Designing an antibody Fv against a ribonuclease P protein

The target is the ribonuclease P protein component from Porphyromonas macacae: MEPDKSPNTLTKAERLYLRDEIKDLFSNGKSFITYPLRVVYLLSDTPLQGVRCRIMVAVPKKRFKRAVKRNRIKRLIRESYRKNKHSWIAYLENNNKFAKVAFTMVGENLPDYKTIENAIKKTLYKIETQTLE

The starting Fv, numbered sequentially along each chain, is: VH: QVQLLESGGGLVQPGGSLRLSCAASGFDFDLTNMSWVRQAPGKGLEWVSGIIGGFGFTYYADSVKGRFTISRDNSKNTLYLQMNSLRAEDTAVYYCARTIPGEIKLGAFDYWGQGTLVTVSS VL: QSVLTQPPSASGTPGQRVTISCSGSSSNIGRNHVSWYQQLPGTAPKLLIYKNNKRPSGVPDRFSGSKSGTSASLAISGLQSEDEADYYCSAWDRSTSEAVFGGGTKLTVL

Folding the sequences together gives this model.
């Protein structure tokens, strides 16, 4: 088994890893579930360097004890976001907003790509419509 | 059945250290937000520290920052509070508490342990 | 001083309705969910209300919560002798990144 080597899964700038940004997300963010994912997100006016959105992904060890399975789930989530982010990024640009988003796998079963993709699409749509209402 | 069982309390002198443990069972511990909440004798509740499920990010009350460290061991379903540089005002019953599933922020504590007493006395 | 302000005491007779107030700020109650706890003497707190007005399973519907602006209220209808306890409100405070509690209200059933 090899780690995910896709050069376009996510750039470093699109990854959420800075301590102060993570603190802000969990202190000020909102949450919902698009099964099998739990989503925490924050929209703000505070600029991110070079990007409109940063994401982070967690897959708990308790439910998926083998690293191969956890890494596969992380790859599915990142790849699905990458493939479906265009309209979401355009939304952020048009509204002059920046976003931080955390995805946590809360489903118990190993998902396929389509299941994750549907959850990601619903997630992005729900964030966009909650801020417009 | 959700259970939270604290241990590690006792008598300690000012400047001393103590480590509290909280054994958890009956829920998805690694996905659940957990906190320590204390209550000084005859006083109200004071939140001390918490840890976010899944990501492990930690928060501290200003009164304990730099002195206390929250951590957890998901393989043992155990939450810890390392308390250093203890002061008399840290004397309290310390509770382990979980955030009700579905809440993202620390708070909304639906299960509490019985508490463990820490006494800091010279 | 506690970050959230509650009256230190409240009282009522059996069968009455009693309310307990909790006053905060835009950084806590104004932006975040309120929870309420009952603490009987010598015991750990028990969750009565979360998300402003939701009851966990096993909490009687005579306990209700509400929130308006930066204030919250716990109402207890049909007051019973076993309701004699301390009551605390709580919320997340986004400015300090802490969970905060009220100072507590001692409810006496006369």
């Amino acid at each position: 088994m090899e780690p995910d080597k896709s050069p376009n899964t996510l750039t470093k700038a699109e990854r959420l890893y800075l301590r102060d940004e993570i603190k802000d997300l969990f202190s000020n963010g909102k949450s919902f579930i698009t099964y099998p994912l739990r989503v925490v997100y924050l929209l703000s006016d505070t600029p991110l360097q070079g990007v409109r959105c940063r994401i982070m992904v967690a897959v708990p060890k308790k439910r998926f004890k083998r690293a191969v399975k956890r890494n596969r789930i992380k790859r599915l989530i990142r790849e699905s976001y990458r493939k479906n982010k265009h309209s979401w990024i355009a939304y952020l640009e048009n509204n002059n907003k920046f976003a931080k988003v955390a995805f946590t796998m809360v489903g118990e079963n190993l998902p396929d790509y389509k299941t994750i993709e549907n959850a990601i699409k619903k997630t992005l749509y729900k964030i966009e419509t909650q801020t417009l209402e | 059945q959700v259970q939270l069982l604290e241990s590690g309390g006792g008598l300690v002198q000012p400047g001393g250290s103590l480590r509290l443990s909280c054994a958890a069972s009956g829920f998805d511990f690694d996905l659940t937000n957990m906190s320590w909440v204390r209550q000084a004798p005859g006083k109200g509740l004071e939140w001390v520290s918490g840890i976010i499920g899944g990501f492990g990010f930690t928060y501290y009350a200003d009164s304990v920052k730099g002195r206390f460290t929250i951590s957890r061991d998901n393989s043992k379903n155990t939450l810890y509070l390392q308390m250093n540089s203890l002061r008399a005002e840290d004397t309290a019953v310390y509770y382990c508490a979980r955030t009700i599933p579905g809440e993202i922020k620390l708070g909304a504590f639906d299960y509490w342990g019985q508490g463990t007493l820490v006494t800091v006395s010279s | 001083q506690s970050v959230l302000t509650q009256p230190p005491s409240a009282s009522g007779t059996p069968g009455q309705r009693v309310t307990i107030s909790c006053s905060g700020s835009s950084s806590n109650i104004g932006r975040n969910h309120v929870s309420w706890y009952q603490q009987l003497p010598g015991t750990a707190p028990k969750l009565l209300i979360y998300k402003n007005n939701k009851r966990p399973s096993g909490v009687p519907d005579r306990f209700s919560g509400s929130k308006s602006g930066t204030s919250a209220s716990l109402a207890i209808s049909g007051l019973q002798s076993e309701d004699e306890a301390d009551y605390y409100c709580s919320a997340w405070d986004r400015s300090t990144s802490e969970a905060v509690f009220g100072g507590g209200t001692k409810l006496t059933v006369l």

All structures and binding effects described here are computed predictions, not measurements.

Problem. The first candidate carries VH G53P/F57I/I104K, in CDR-H2 and CDR-H3. How does it compare with the starting design?

Solution. It ranks far lower, and the starting design remains the parent. In the parent, VH F57 rests against target R19, I22 and K23, VH I104 against target S31 and V40, and VH G53 grazes target R38. Proline may distort the loop, or lysine may suit a partly nonpolar site poorly, but the candidate cannot be placed reliably on the target, so these are guesses.

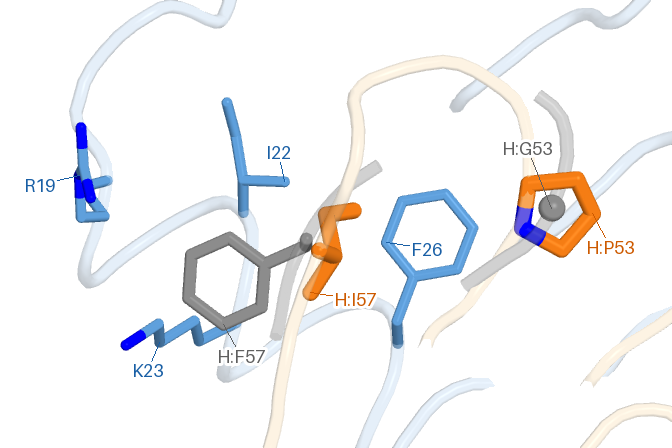
VH G53P/F57I near target R19, I22, K23 and F26, with old side chains gray, new ones orange and target residues blue. Each close-up shows one of several predicted models, with close polar atoms joined by dashes; the description keeps to bonds found in a majority of the models.

Problem. What follows from VH N33D/F57V, in CDR-H1 and CDR-H2?

Solution. The pair is predicted to improve binding and becomes the parent. VH V57 gives up target R19 but keeps I22 and K23 and adds F26, suggesting that a compact hydrophobic group fits this helix well. VH position 33 makes no consistent contact before or after, although an acid may complement so basic a target. Neither mutation is tested alone.

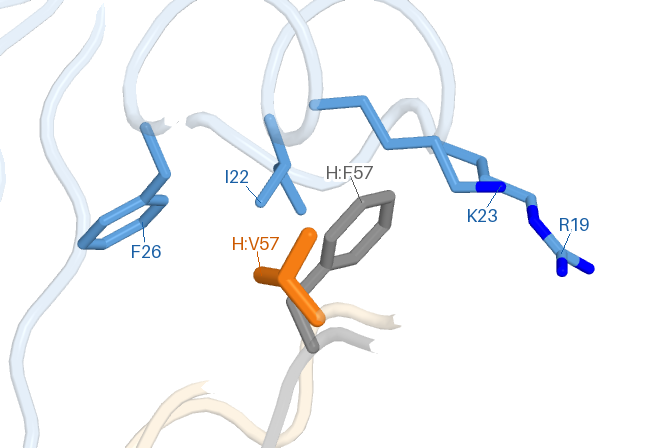
VH F57V beside target R19, I22, K23 and F26.

Problem. Does VH G56D/I104V/K105Q, in CDR-H2 and CDR-H3, help or hurt?

Solution. Predicted affinity is higher, and all three mutations are carried forward. VH K105 hydrogen bonds to the backbone of target G29, whereas Q105 also reaches the backbone of target F26 and S27. An amide both donates and accepts hydrogen bonds, which plausibly suits the exposed end of a helix. VH V104 retains isoleucine's contacts with target K30, S31 and V40, and VH position 56 still has no regular partner.

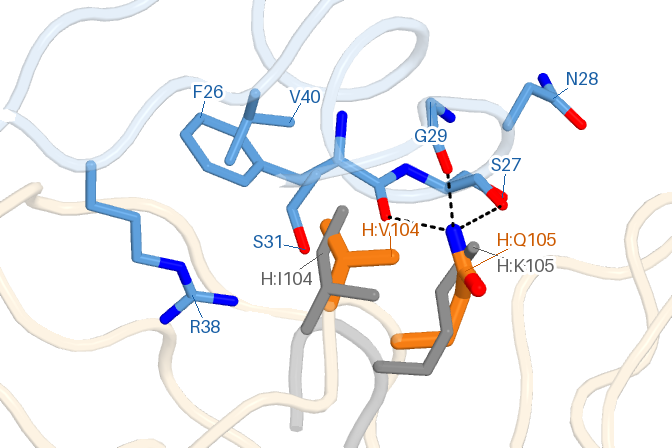
VH I104V/K105Q with target F26, S27, G29, S31 and V40.

Problem. Suppose one side chain grows and another shrinks, as in VH D30W/I52V. What happens?

Solution. The candidate ranks lower and is dropped. VH W30 lies against target P60 and T104 but forfeits aspartate's hydrogen bond to the backbone of target K62. VH V52 meets target F26, as isoleucine does. The new surface may not repay the lost bond, or the shorter valine may fit less snugly.

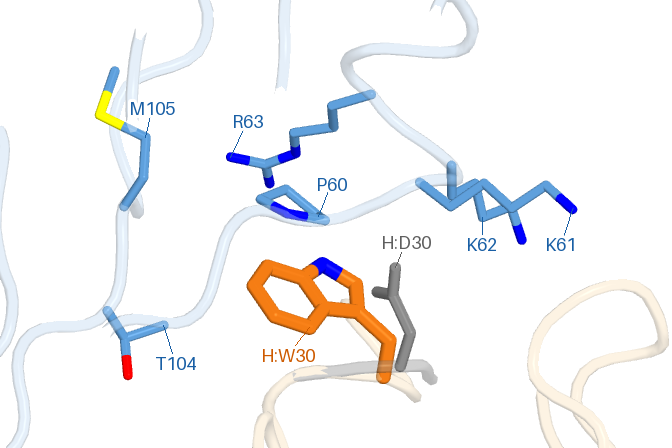
VH D30W among target P60, K62, R63 and T104.

Problem. How does the Fv respond when both CDR3 loops change, through VH Q105A and VL W92L/R94G?

Solution. This is predicted to impair binding severely, so the parent stays. VH Q105 and VL W92 and R94 all hydrogen bond to the target stretch from F26 to G29, and their replacements only brush it. A salt bridge appears between VH D33 and target R38, but apparently cannot make up for releasing the helix end.

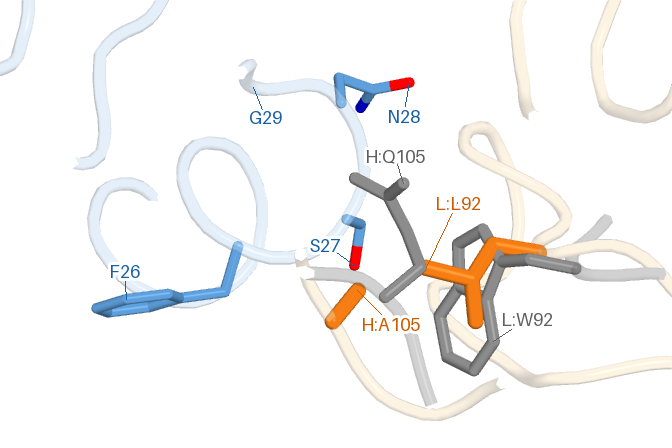
VH Q105A and VL W92L along target F26 to G29.

Problem. Where would you rank VH D28E/V57S combined with VL R94S?

Solution. It falls far below the parent and is set aside. VH E28 preserves the salt bridge to target R63, and VL S94 hydrogen bonds to the side chain of target N28 in place of its backbone. VH S57, however, hardly reaches target I22, K23 and F26, which valine covers. Losing that nonpolar contact is a likely cost, and nearby VH Y59 also lets go of target S27.

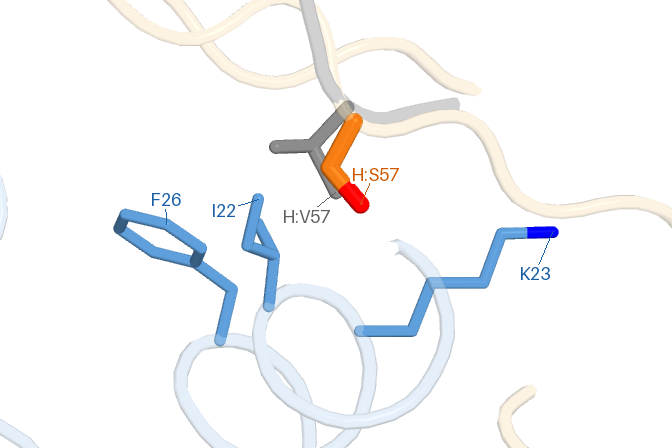
VH V57S facing target I22, K23 and F26.

Problem. What do the neighbouring CDR-H1 mutations VH D30A/L31Y do?

Solution. Predicted affinity is much lower, and neither is kept. VH Y31 extends beyond leucine's partner, target P60, to R63 and T104 through V106, bonding to the M105 backbone. VH A30 touches target K62 without the former hydrogen bond, and the bonds from VH E103 to target R38 and VH Q105 to target F26 disappear. These losses may matter, but the contacts do not readily explain so large a drop.

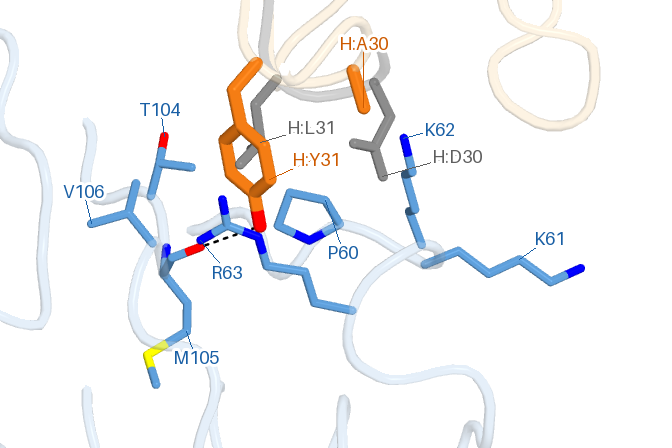
VH D30A/L31Y with target P60 to R63 and T104 to V106.

Problem. VH T58Y/Q105W adds aromatic rings to CDR-H2 and CDR-H3. With what result?

Solution. The pair is predicted to be very damaging and is rejected. VH position 58 still bonds to target K23 through its own backbone. VH W105 settles against target F26, S31 and V40 but loses glutamine's hydrogen bonds to the target backbone. Bulk seems a poor substitute for polar pairing here.

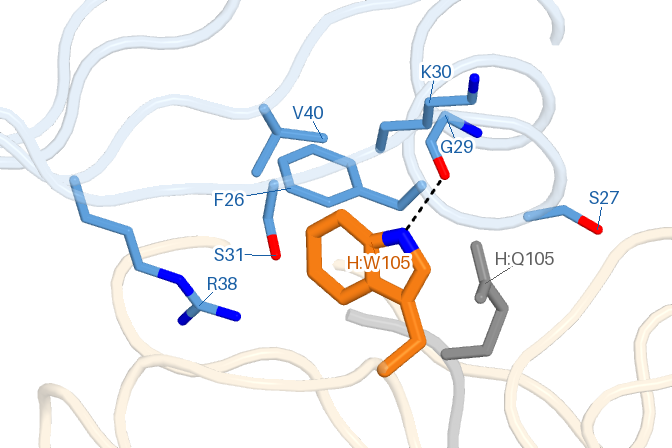
VH Q105W near target F26, S27, G29, S31 and V40.

Problem. Consider VH Y59A/G102F with VL S97L, spread over three loops. Which way does the ranking move?

Solution. It moves sharply down, leaving the parent in place. VH Y59 lies across target K23, F26 and S27 and bonds to the backbone of K23 and S27; alanine does none of this. VL L97 cannot make serine's hydrogen bond to target S27. VH F102 finds target I33 and V106, where glycine only skims S31 and R38, but that gain seems outweighed by the losses along the helix.

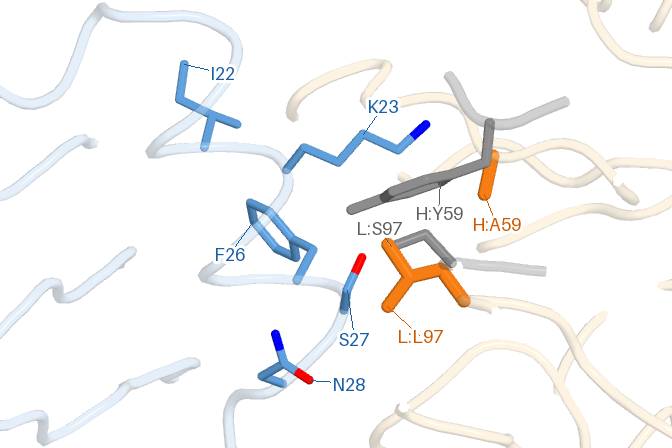
VH Y59A and VL S97L beside target K23, F26, S27 and N28.

Problem. And if two of those positions instead receive VH Y59H and VL S97A?

Solution. This candidate also ranks far lower and is discarded. VH H59 touches target S27 but lacks tyrosine's backbone hydrogen bonds, while VL A97 has no hydroxyl to offer that same serine. VH V57 also loses target I22 and K23, suggesting a looser fit along the helix.

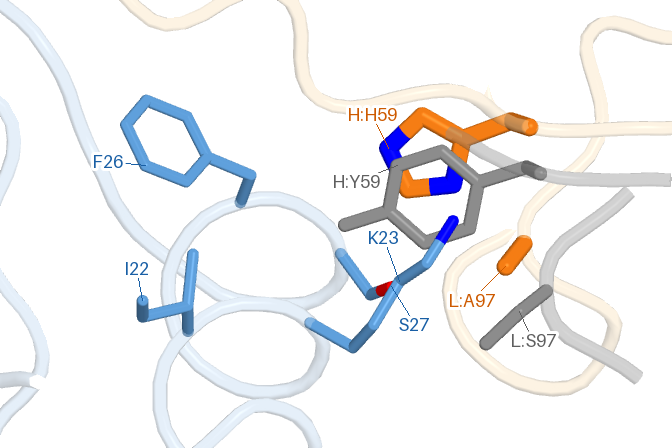
VH Y59H and VL S97A with target I22, K23, F26 and S27.

Problem. VH D28L/D30L/Y59F makes CDR-H1 and CDR-H2 more hydrophobic. What do you expect?

Solution. The set is predicted to impair binding and is not adopted. VH F59 keeps the ring contacts with target K23, F26 and S27 but, lacking a hydroxyl, loses the hydrogen bonds. VH L28 gives up the salt bridge to target R63, and VH L30 trades the bond to target K62 for contact with P60 and R63. Any of these polar losses could contribute.

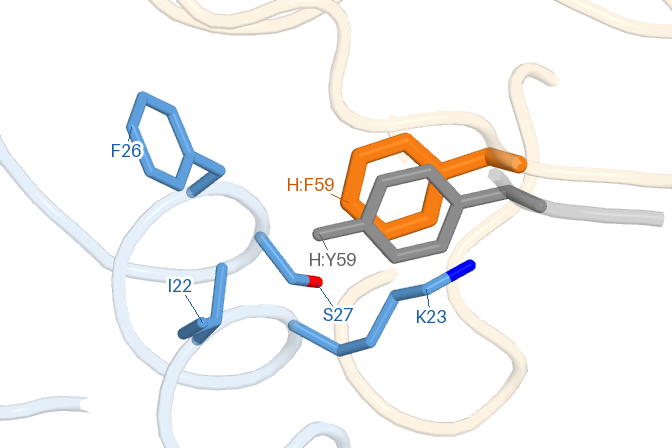
VH Y59F against target I22, K23, F26 and S27.

Problem. How does VH V104G/Q105A fare alongside VL R94N?

Solution. Predicted affinity is lower, so the parent stands. VH G104 abandons target K30, S31 and V40, and VH A105 loses glutamine's bonds to the target backbone. VL N94 hydrogen bonds to target N28 and the S27 backbone. That, with VL W92 still present, may explain why the decline is milder than in the earlier candidate containing VH Q105A.

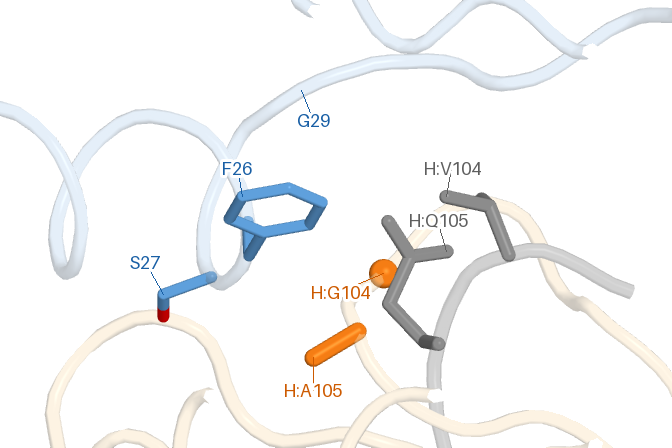
VH V104G/Q105A near target F26, S27 and G29, with the parent laid onto the new pose.

Problem. What is the effect of VH F27Y/T58Q together with VL R94L?

Solution. The combination is predicted to be damaging and goes no further. VL L94 stays against target N28 but loses arginine's bond to its backbone. The backbone bond from VH position 58 to target K23 also goes, as do those from VH Q105 to target F26 and G29. Either ring at VH position 27 only grazes target K62, so the cost probably lies around the helix.

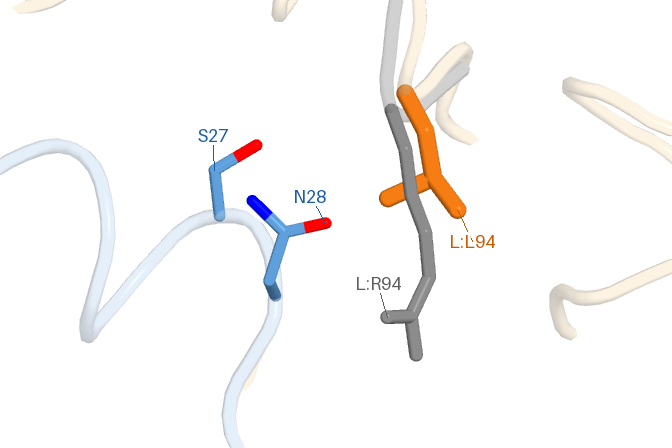
VL R94L beside target S27 and N28.

Problem. Now take VH L31W/T58P with VL H33Y, in CDR-H1, CDR-H2 and CDR-L1. Higher or lower?

Solution. It ranks higher and becomes the parent. Where leucine touches target P60, VH W31 lies against target I33, R38 and V106; an indole suits both aliphatic groups and arginine's flat cation. Target R38 gains a salt bridge with VH D33 and bonds to the backbone of VH V104 instead of E103, while VH Q105 adds a bond to target S31. VH P58 keeps the backbone bond to target K23, and VL Y33 only just reaches target E133. Tryptophan is a plausible contributor, though its effect is not isolated.

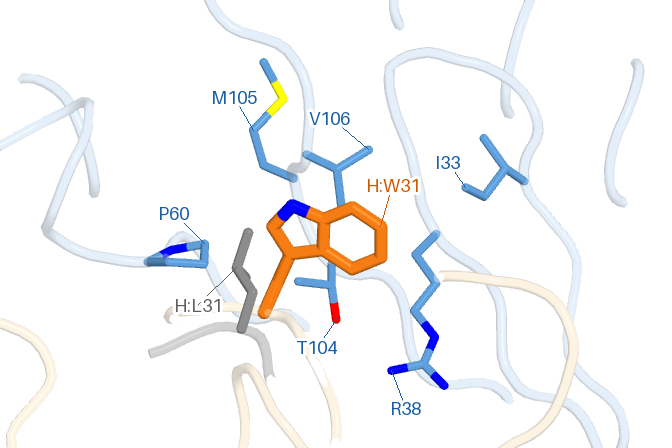
VH L31W among target I33, R38, P60 and V106.

Problem. On this parent, what comes of VH D28Q with VL S97Y?

Solution. Predicted affinity is far lower, and the parent is retained. VH Q28 hydrogen bonds to target R63 and E108 in place of the salt bridge. VH D30 takes over the pairing with target R63 but leaves the K62 backbone. VL Y97 leans on target S27 without serine's hydrogen bond, and VH Y59 no longer rests against that residue, perhaps through crowding.

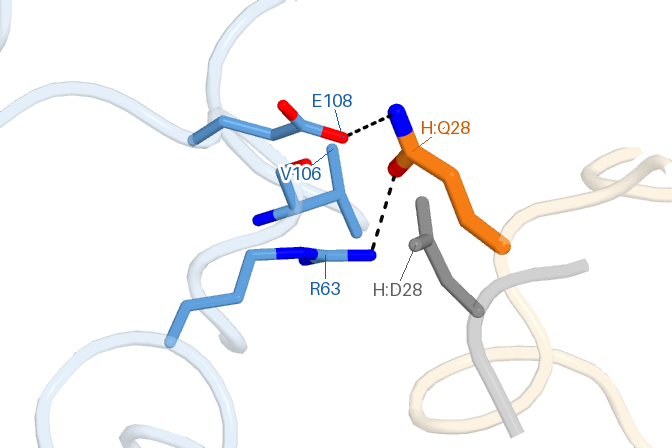
VH D28Q with target R63, V106 and E108.

Problem. What does VH Y59Q do when paired with VL R94D?

Solution. The candidate ranks far lower and is not kept. In the parent, VH Y59 spans target K23, F26 and S27, and VL R94 rests on target N28. Removing the ring and reversing the charge could disturb both sites, but the modelled complex is too uncertain to show how.

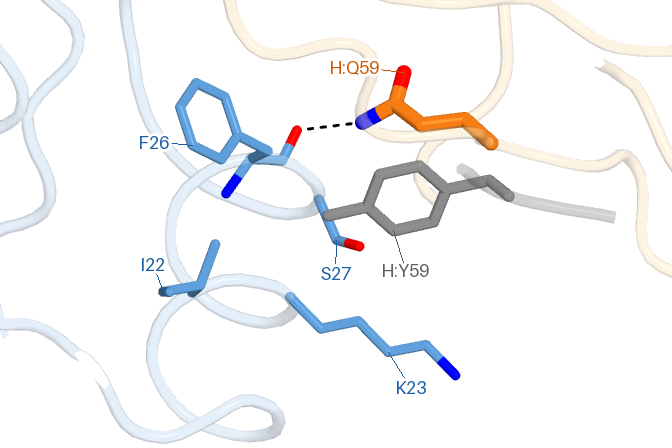
VH Y59Q near target I22, K23, F26 and S27.

The best design carries VH L31W/N33D/G56D/F57V/T58P/I104V/K105Q and VL H33Y. It ranks far above the start, with a confidently predicted interface. Its sequence is: VH: QVQLLESGGGLVQPGGSLRLSCAASGFDFDWTDMSWVRQAPGKGLEWVSGIIGGFDVPYYADSVKGRFTISRDNSKNTLYLQMNSLRAEDTAVYYCARTIPGEVQLGAFDYWGQGTLVTVSS VL: QSVLTQPPSASGTPGQRVTISCSGSSSNIGRNYVSWYQQLPGTAPKLLIYKNNKRPSGVPDRFSGSKSGTSASLAISGLQSEDEADYYCSAWDRSTSEAVFGGGTKLTVL

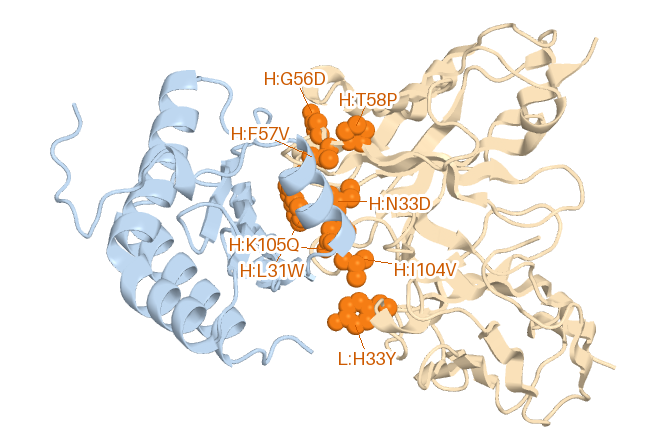
The final complex, with the target pale blue, the Fv pale orange and side chains that differ from the start as orange spheres.

What, then, does this target want? The predictions favor hydrogen bonds around the end of its helix, from F26 to S31, supplied by tyrosine at VH 59, glutamine at VH 105, tryptophan at VL 92 and serine at VL 97, with VL R94 against target N28. Beside these they favor hydrophobic cover for target I22 and F26, including a compact valine at VH 57 and isoleucine at VH 52. VH F55 reaches from target F26 onto the strands, although no candidate tests it.

In CDR-H1, the predictions favor tryptophan at VH 31 and aspartate at VH 33 around target R38, and aspartates at VH 28 and 30 for target R63 and the K62 backbone. They disfavor stripping the polar groups that hold the helix end, putting serine at VH 57, and trading hydrogen bonds or salt bridges for bulk. Because every candidate combines mutations, each preference for a single position remains an inference.